Target, fibroblast growth factor 8-like from Hydra vulgaris: MDVKEIFISFVGFYIVNTYSEKNKIDYGDLIKEHWEKTYWTNLDNFNCVDNKIVSEKSVRLRSFNGNKFLQISKNKVRVSNIPLQNTNITIETIGHDLIRIKGCKANRYICFNEKSKLIVQENGDHDNCVFEEKFITSNIVCYKSKFKDWYLGIKDNGKIQRGNRILYSSKERETRLFFIEFI

Starting design, a 64-residue minibinder: SKEKALRRLREALRLILQGEKEFAESPEAYLKKRALPESRRGKIAEQQKKDREMIKKFIKEVKA

This is the structural model for those sequences.
Amino acid sequence: MDVKEIFISFVGFYIVNTYSEKNKIDYGDLIKEHWEKTYWTNLDNFNCVDNKIVSEKSVRLRSFNGNKFLQISKNKVRVSNIPLQNTNITIETIGHDLIRIKGCKANRYICFNEKSKLIVQENGDHDNCVFEEKFITSNIVCYKSKFKDWYLGIKDNGKIQRGNRILYSSKERETRLFFIEFI
Amino acid sequence: SKEKALRRLREALRLILQGEKEFAESPEAYLKKRALPESRRGKIAEQQKKDREMIKKFIKEVKA
Repeated sequence: MDVKEIFISFVGFYIVNTYSEKNKIDYGDLIKEHWEKTYWTNLDNFNCVDNKIVSEKSVRLRSFNGNKFLQISKNKVRVSNIPLQNTNITIETIGHDLIRIKGCKANRYICFNEKSKLIVQENGDHDNCVFEEKFITSNIVCYKSKFKDWYLGIKDNGKIQRGNRILYSSKERETRLFFIEFI
Repeated sequence: SKEKALRRLREALRLILQGEKEFAESPEAYLKKRALPESRRGKIAEQQKKDREMIKKFIKEVKA
């Protein structure tokens, strides 16, 4: 097995244990399968919420593939190589696995615009500001738009990924993974 | 590369172990900090063990 195949296989759950290149692994399906196995959320205490915040948490989101922090300023989404005040992010839970992502200091939500670009908005009530939070482990997470097949991601070159970018390889799909650090 | 993969997996393991310590010290604080409902309390330790064992397995496979 060459180094490239080993590297792909070593991305936590995507791995190795079944899915070398023989099985044509769709990374999205693997995330879903592992998420259901690893982070079962029971609907027992969640009712459908009316955009009302049920709970919130303070985190930093650090890219899995590039060790870079998602940074939210008042005017745009940025990336930082180190933790800063603007890398303190508030995740607001508004329903079962449904969340909004807000810069704690900037007090701005990140949202996809209609061209799938990640932007900041003062008002987070728009549908394109709602994400599904999908845990791979308790410390590795992925965020998907509730209403589109668009994922939050940071590319290897440190730029914010467009939501509608088609990701053909398992390595490219790693751009959707974050270490979540609870503050 | 093999070195980068190991670094990522060891970081994942470190974070899991830190969470296990936090849960052991105060389950209530752990749940609040992570915005998890009280109904999840009884499942946390089992999930932490699953995560830890999975990451340790991957580390061994990378080293082999």

The site includes a helical region of the target bearing Phe10 and His34, strands bearing Lys57, Arg62, Phe179 and Phe182, and loops bearing Phe64, Asn65 and Ser138. The binder meets it with three helices and a connecting loop. All structures and binding changes here are computed predictions, with nothing measured at the bench. Every swap is in the binder, and the starting design is the first running best.

## Variant 1

The swaps are Arg8→Lys, Tyr30→Phe and Phe58→Tyr. In helix 1, Arg8 lies against target Phe64 and Asn65, hydrogen-bonds to their backbone and forms a salt bridge with target Glu174. Tyr30 grazes target Ser138, and Phe58 has no stable partner.

Predicted binding is greatly weakened relative to the running best. The binder docks differently, with Phe30 against target Ser138 and Tyr58 against target Tyr27 and Leu30. Lys8 keeps the salt bridge but loses the backbone bonds, which may contribute.

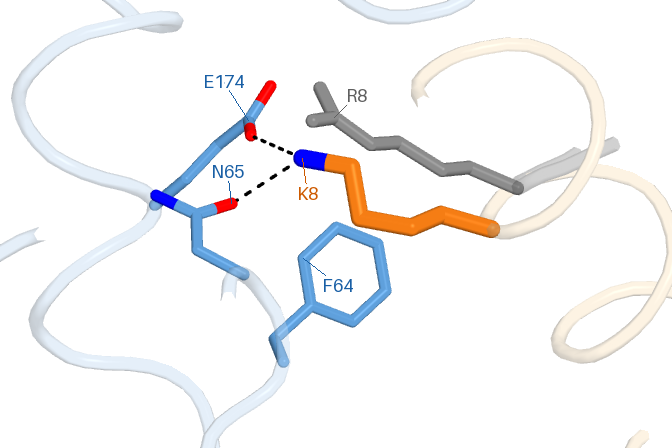
Arg8→Lys near target Phe64, Asn65 and Glu174, with the old binder laid onto the new pose (old side chain gray, new orange, target residues blue). The close-ups each come from a single predicted structure, whose polar contacts are dashed; a bond that most other predictions lack is treated as absent in the text.

## Variant 2

The swaps are Leu9→Val, Lys33→Leu and Gln47→Asn. Lys33, in helix 2, rests on target Phe182 and Ile183. Gln47, in helix 3, brushes target Thr38 and Tyr39, and Leu9 makes no lasting contact.

The predicted affinity is sharply down. No reliable pose emerges, so the cause stays open.

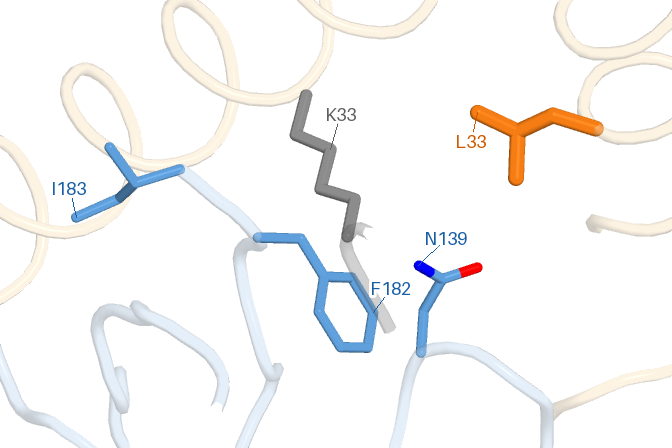
Lys33→Leu laid onto the earlier pose, near target Asn139, Phe182 and Ile183.

## Variant 3

The swaps are Leu15→Phe, Lys50→Met and Lys57→Asp. Leu15 sits against target Asn139 and Phe179, while neither lysine engages the target consistently.

The complex is likely looser than with the running best. The pose shifts, Phe15 also reaches target Glu181, and Met50 skims target Thr38. Binder Arg14 leaves the like-charged target Arg62, which should help, so the contacts do not explain the decline.

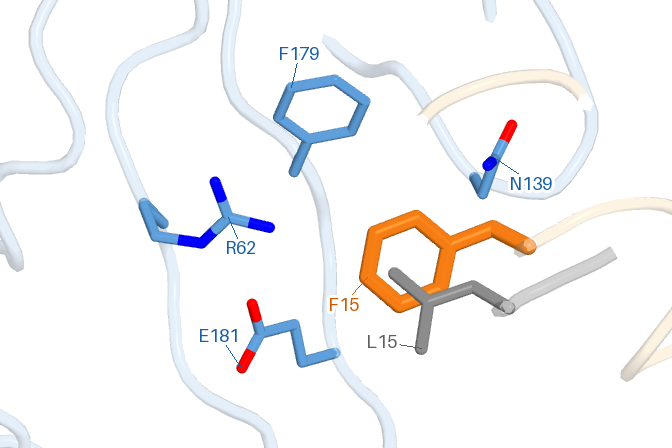
Leu15→Phe among target Arg62, Asn139, Phe179 and Glu181.

## Variant 4

Arg8→Lys is paired with Arg34→Gln. Arg8 holds target Phe64, Asn65 and Glu174, and Arg34, in helix 2, leans on target Phe182.

The computed call is that binding is far down, and the binder finds no dependable placement. Both swaps remove a flat guanidinium group, which suits aromatic neighbours, but their effects cannot be separated.

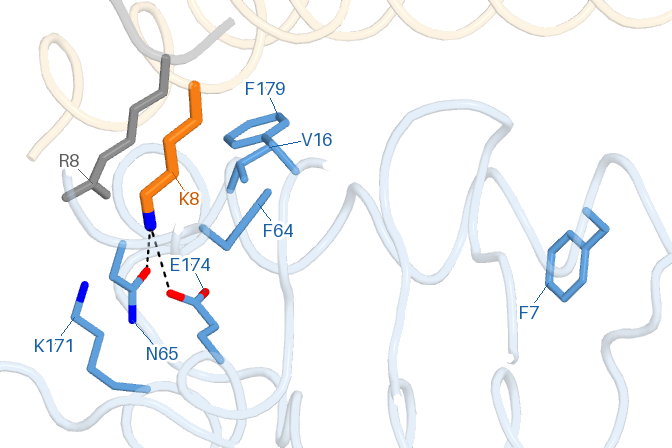
Arg8→Lys with target residues including Phe64, Asn65 and Glu174.

## Variant 5

The swaps are Arg34→Phe and Ala35→Ser. Arg34 contacts target Phe182, and Ala35, in the following loop, contacts target Lys57.

Modelled binding is much weakened, and the docking is uncertain. An aromatic ring might seem a natural partner for target Phe182, but this pairing gives no sign of it.

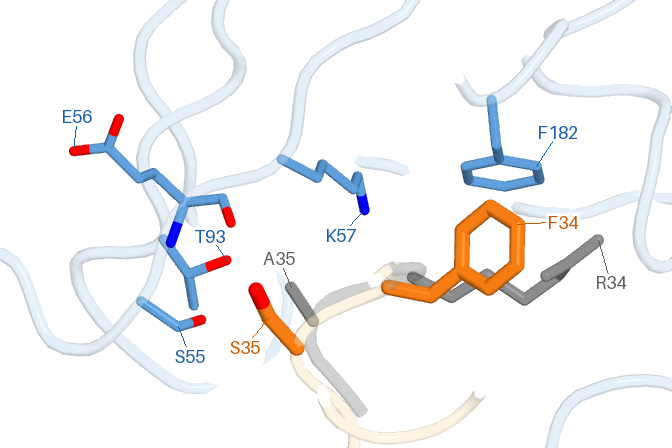
Arg34→Phe and Ala35→Ser laid onto the earlier pose, near target Lys57 and Phe182.

## Variant 6

The swaps are Ser1→Ala and Ala35→Asn. Ser1 has no regular partner, and Ala35 touches target Lys57.

Expected affinity drops steeply. Asn35 keeps that contact and adds a hydrogen bond to the backbone of target Glu56, while the pose shifts. Ala1 stays free, so a poor fit in the loop is the more plausible cause.

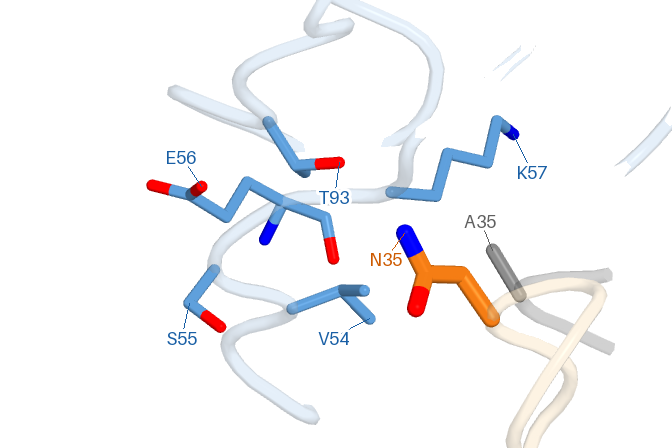
Ala35→Asn beside target Ser55, Glu56 and Lys57.

## Variant 7

The swaps are Arg34→Ala, Leu36→Ile and Val62→Ile. Arg34 meets target Phe182, Val62 in helix 3 meets target Phe10, and Leu36 has no settled contact.

This complex is likely far looser, and its geometry is unresolved. Alanine probably gives up the packing on target Phe182, though either isoleucine could also matter.

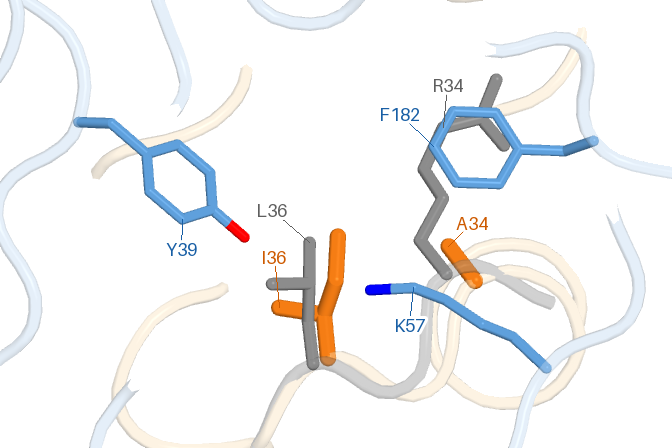
Arg34→Ala and Leu36→Ile laid onto the earlier pose, near target Tyr39, Lys57 and Phe182.

## Variant 8

The swaps are Arg8→Lys, Glu11→Thr and Arg34→Lys. The arginines contact target Phe64, Asn65, Glu174 and Phe182. Glu11 forms a salt bridge with target Arg62 and lies against target Phe179.

The prediction puts binding far down. In a shifted pose, both lysines keep their predecessors' partners, but position 8 loses its backbone bonds and Thr11 loses the salt bridge. These polar losses may outweigh the new packing of binder Leu9 and Val62 on target Ile15 and Tyr19.

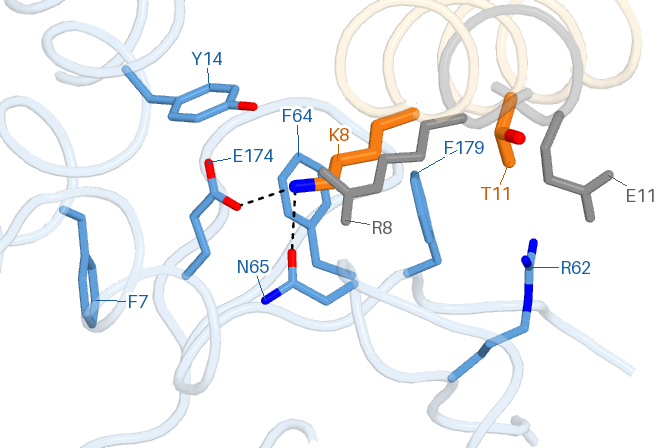
Arg8→Lys and Glu11→Thr near target Arg62, Phe64, Asn65, Glu174 and Phe179.

## Variant 9

The swaps are Arg8→Gln and Asp51→Ala. Arg8 bridges to target Glu174 beside Phe64 and Asn65. Asp51, in helix 3, touches target Thr137 and hydrogen-bonds to the backbone of target Ser138.

Predicted binding is weakened. The pose shifts and binder Lys4 reaches target Asn65. Gln8 bonds to target Phe64 and Asn65 without a salt bridge, and Ala51 loses hold altogether, so two polar anchors appear compromised.

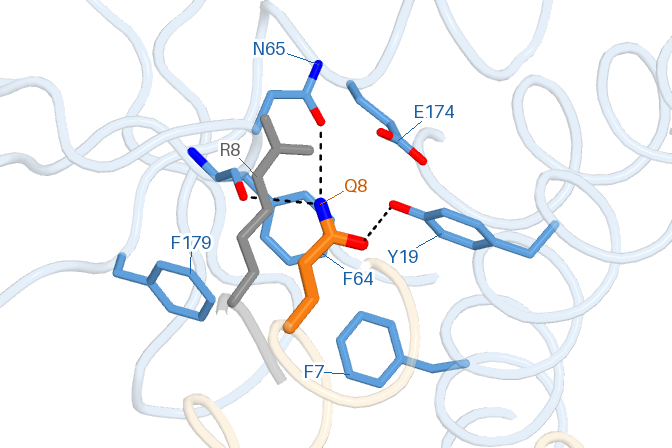
Arg8→Gln near target Phe64, Asn65, Glu174 and Phe179.

## Variant 10

The swaps are Ala12→Leu, Arg40→Lys and Lys63→Glu. Ala12 lightly touches target Ile140 and Phe179, Arg40 grazes target Trp40, and Lys63 has no steady partner.

Computed affinity is sharply down. Leu12 presses on target Ile140, and Lys40 brushes target Asp44. As the pose shifts, binder Arg8 lets go of target Asn65 and binder Asp51 leaves target Thr137. Extra bulk at position 12 may displace the binder.

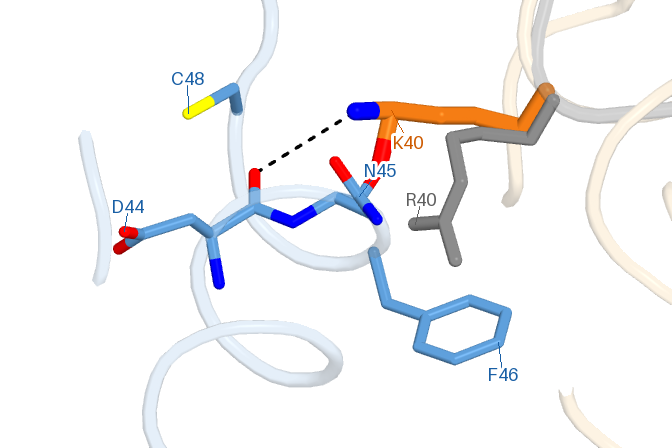
Arg40→Lys near target Asp44, Asn45 and Phe46, with the old binder laid onto the new pose.

## Variant 11

The swaps are Leu15→Phe, Leu36→Phe and Ser39→Asp. Only Leu15 has consistent partners, target Asn139 and Phe179.

The complex is likely much looser, with no trustworthy pose. Both variants carrying Phe15 fare worse, suggesting that the ring fits poorly, though neither isolates it.

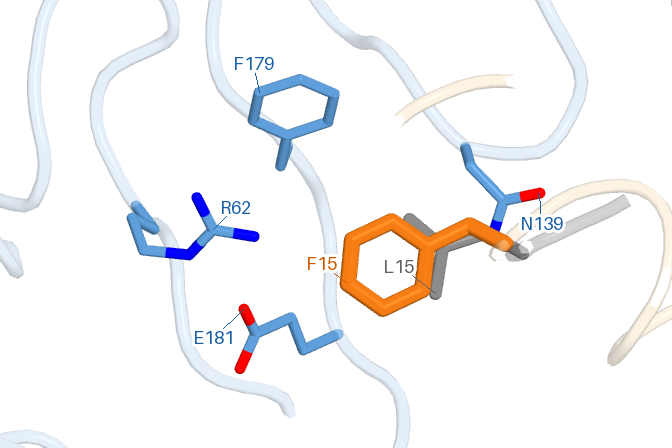
Leu15→Phe with target Arg62, Asn139, Phe179 and Glu181.

## Variant 12

The swaps are Ala12→Leu, Arg34→Tyr and Arg40→Lys. Arg34 rests on target Phe182, while Ala12 skims target Ile140 and Phe179 and Arg40 skims target Trp40.

Modelled binding is far down, and the placement is unreliable. Two swaps are shared with variant 10, so Tyr34 cannot be singled out.

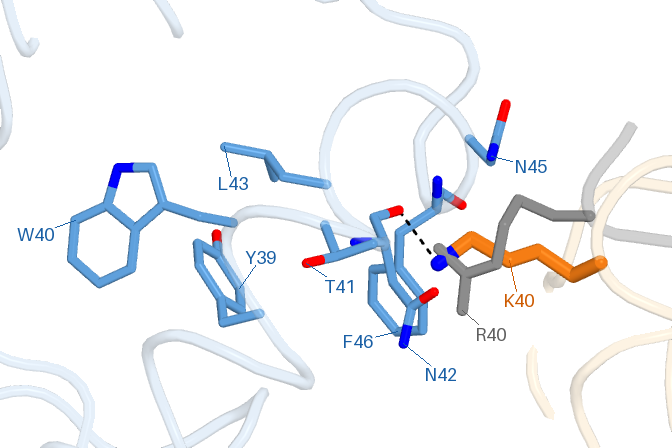
Arg40→Lys beside target Tyr39, Trp40 and Thr41.

## Variant 13

The swaps are Ala5→Val, Ala35→Ile and Val62→Ala. Ala5 and Val62 both touch target Phe10, and Ala35 touches target Lys57.

Predicted binding is greatly weakened, and no convincing pose forms. Resizing these small side chains may spoil close fits, but there are no contacts to confirm it.

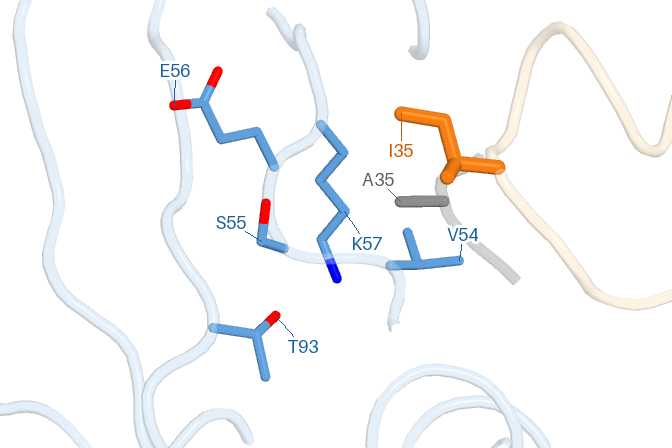
Ala35→Ile beside target Ser55, Glu56 and Lys57.

## Variant 14

The swaps are Arg8→Leu and Gln47→Ser. Arg8 makes its polar links to target Phe64, Asn65 and Glu174, and Gln47 brushes target Thr38 and Tyr39.

The predicted affinity is up, and this becomes the running best with both swaps. In a shifted pose, Leu8 nestles against target Phe64 and Phe179, and Ser47 rests on target Thr38. Binder Lys4 now hydrogen-bonds to the backbone of target Asn65. Burying a nonpolar side chain against the rings plausibly repays the lost polar links, although Ser47 may contribute.

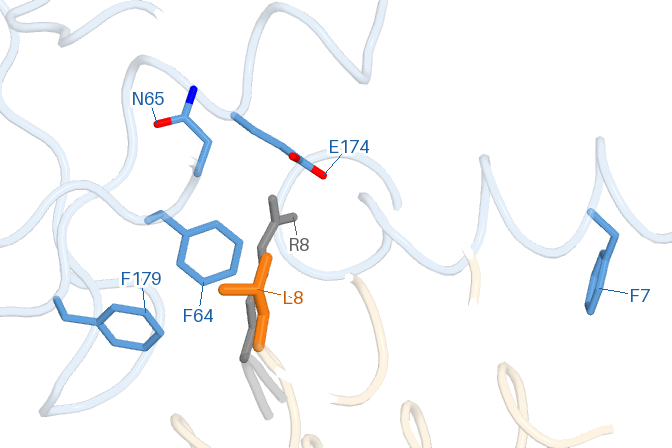
Arg8→Leu near target Phe64, Asn65, Glu174 and Phe179.

## Variant 15

The swaps are Leu8→Phe and Lys33→Asn. Leu8 contacts target Phe64 and Phe179, and Lys33 contacts target Phe182 and Ile183.

The complex is likely far looser than with the running best, and its pose is uncertain. Phenylalanine may be too bulky for the space, or asparagine too short to replace the lysine's packing.

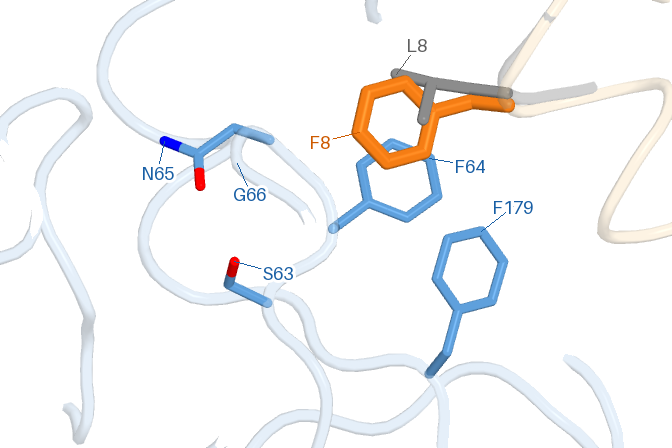
Leu8→Phe laid onto the earlier pose, near target Phe64, Asn65 and Phe179.

## Variant 16

The swaps are Leu8→Ile, Ser47→Gln and Lys50→Ser. Leu8 sits on target Phe64 and Phe179, Ser47 sits on target Thr38, and Lys50 has no stable partner.

The computed call is that binding is up, and all three swaps carry into the new running best. Ile8 adds target Phe10 to its partners, the restored Gln47 lies against target Thr38 and Trp40, and Ser50 hydrogen-bonds to target His34.

The pose shifts, bringing binder Phe58 onto target Leu30 and binder Glu11 against target Arg62. Fuller packing and the new bond probably outweigh the loss of Lys4's backbone bond and Glu11's approach to the like-charged target Glu181. No single swap can take the credit.

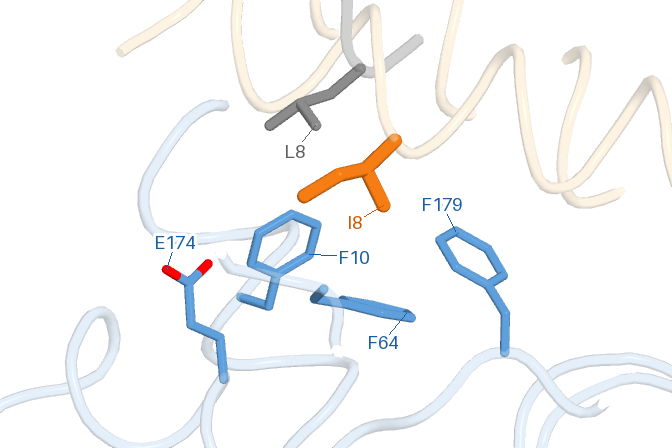
Leu8→Ile among target Phe10, Phe64, Glu174 and Phe179.

## Variant 17

The swaps are Lys4→Tyr, Ala12→Met and Asp51→Thr. Lys4 now forms a salt bridge with target Glu174, and Ala12 grazes target Ile140 and Phe179. Asp51 hydrogen-bonds to target His34 and Ser138 and touches target Thr137.

Predicted binding is greatly weakened. Tyr4 trades the salt bridge for a hydrogen bond, Met12 presses on target Ile140, and Thr51 merely rests on target His34. Binder Ser50 loses its bond, and binder Phe58 and Glu61 lose target Phe7 and Ile15, suggesting that helix 3 has loosened.

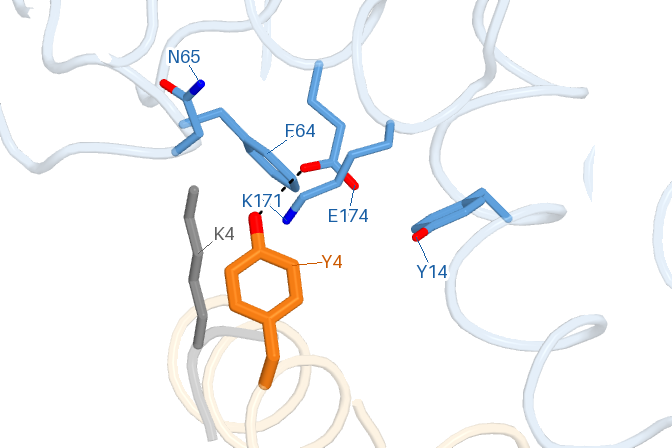
Lys4→Tyr near target Tyr14, Asn65, Lys171 and Glu174.

## Variant 18

The swaps are Ile8→Glu, Lys33→Arg and Ala35→Gly. Ile8 contacts target Phe10, Phe64 and Phe179, Lys33 contacts target Phe182 and Ile183, and Ala35 contacts target Lys57.

Expected affinity falls sharply. Glu8 retains only target Phe64, and a carboxylate probably suits these rings and the nearby target Glu174 poorly. Arg33 and Gly35 trade their packing for hydrogen bonds involving the backbone, at target Phe182 and Ser55 respectively. Binder Glu11 and Val62 also lose packing on target Arg62 and Ile15.

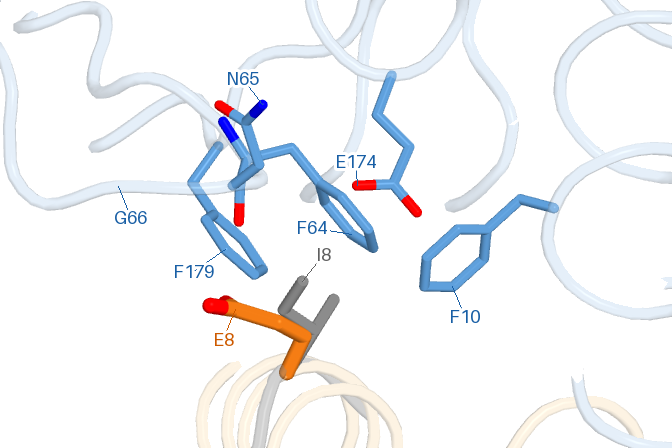
Ile8→Glu among target Phe10, Phe64, Glu174 and Phe179.

## The final design

Variant 16 is the best overall, differing from the start by Arg8→Ile and Lys50→Ser. Its interface is confidently modelled, and its predicted binding is far better than the start's.

Final sequence: SKEKALRILREALRLILQGEKEFAESPEAYLKKRALPESRRGKIAEQQKSDREMIKKFIKEVKA

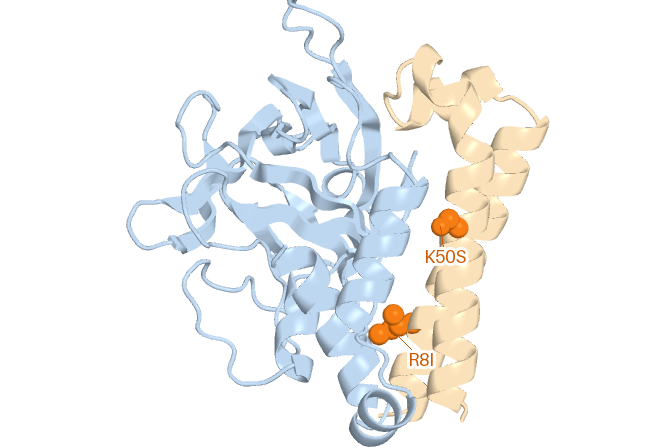
The final complex, with the target pale blue, the binder pale orange and the side chains that differ from the start as orange spheres.

## What this target wants

The predictions favor a medium, branched, nonpolar side chain at binder position 8, facing target Phe10, Phe64 and Phe179. Around it, they favor Lys4 and Glu11 pairing with target Glu174 and Arg62, a small Ala12, and Leu15 against target Phe179.

In helix 3, they favor Ser50 and Asp51 hydrogen-bonding to target His34, with Asp51 also holding target Ser138. Binder Phe58 covers the target's nonpolar patch of Phe7, Val11, Tyr27, Leu30 and Ile31, while binder Glu61 bonds to target Tyr19 and Tyr27. Around helix 2, they favor keeping the long Lys33 and Arg34 on target Phe182 and the small Ala35 on target Lys57.

The changes to avoid are Lys, Gln, Glu or Phe at position 8, added bulk at 12 or 15, and replacements at 33 to 35 or 51, even ones that add a hydrogen bond. Every variant combines swaps, so these preferences are inferred from patterns and none is established alone.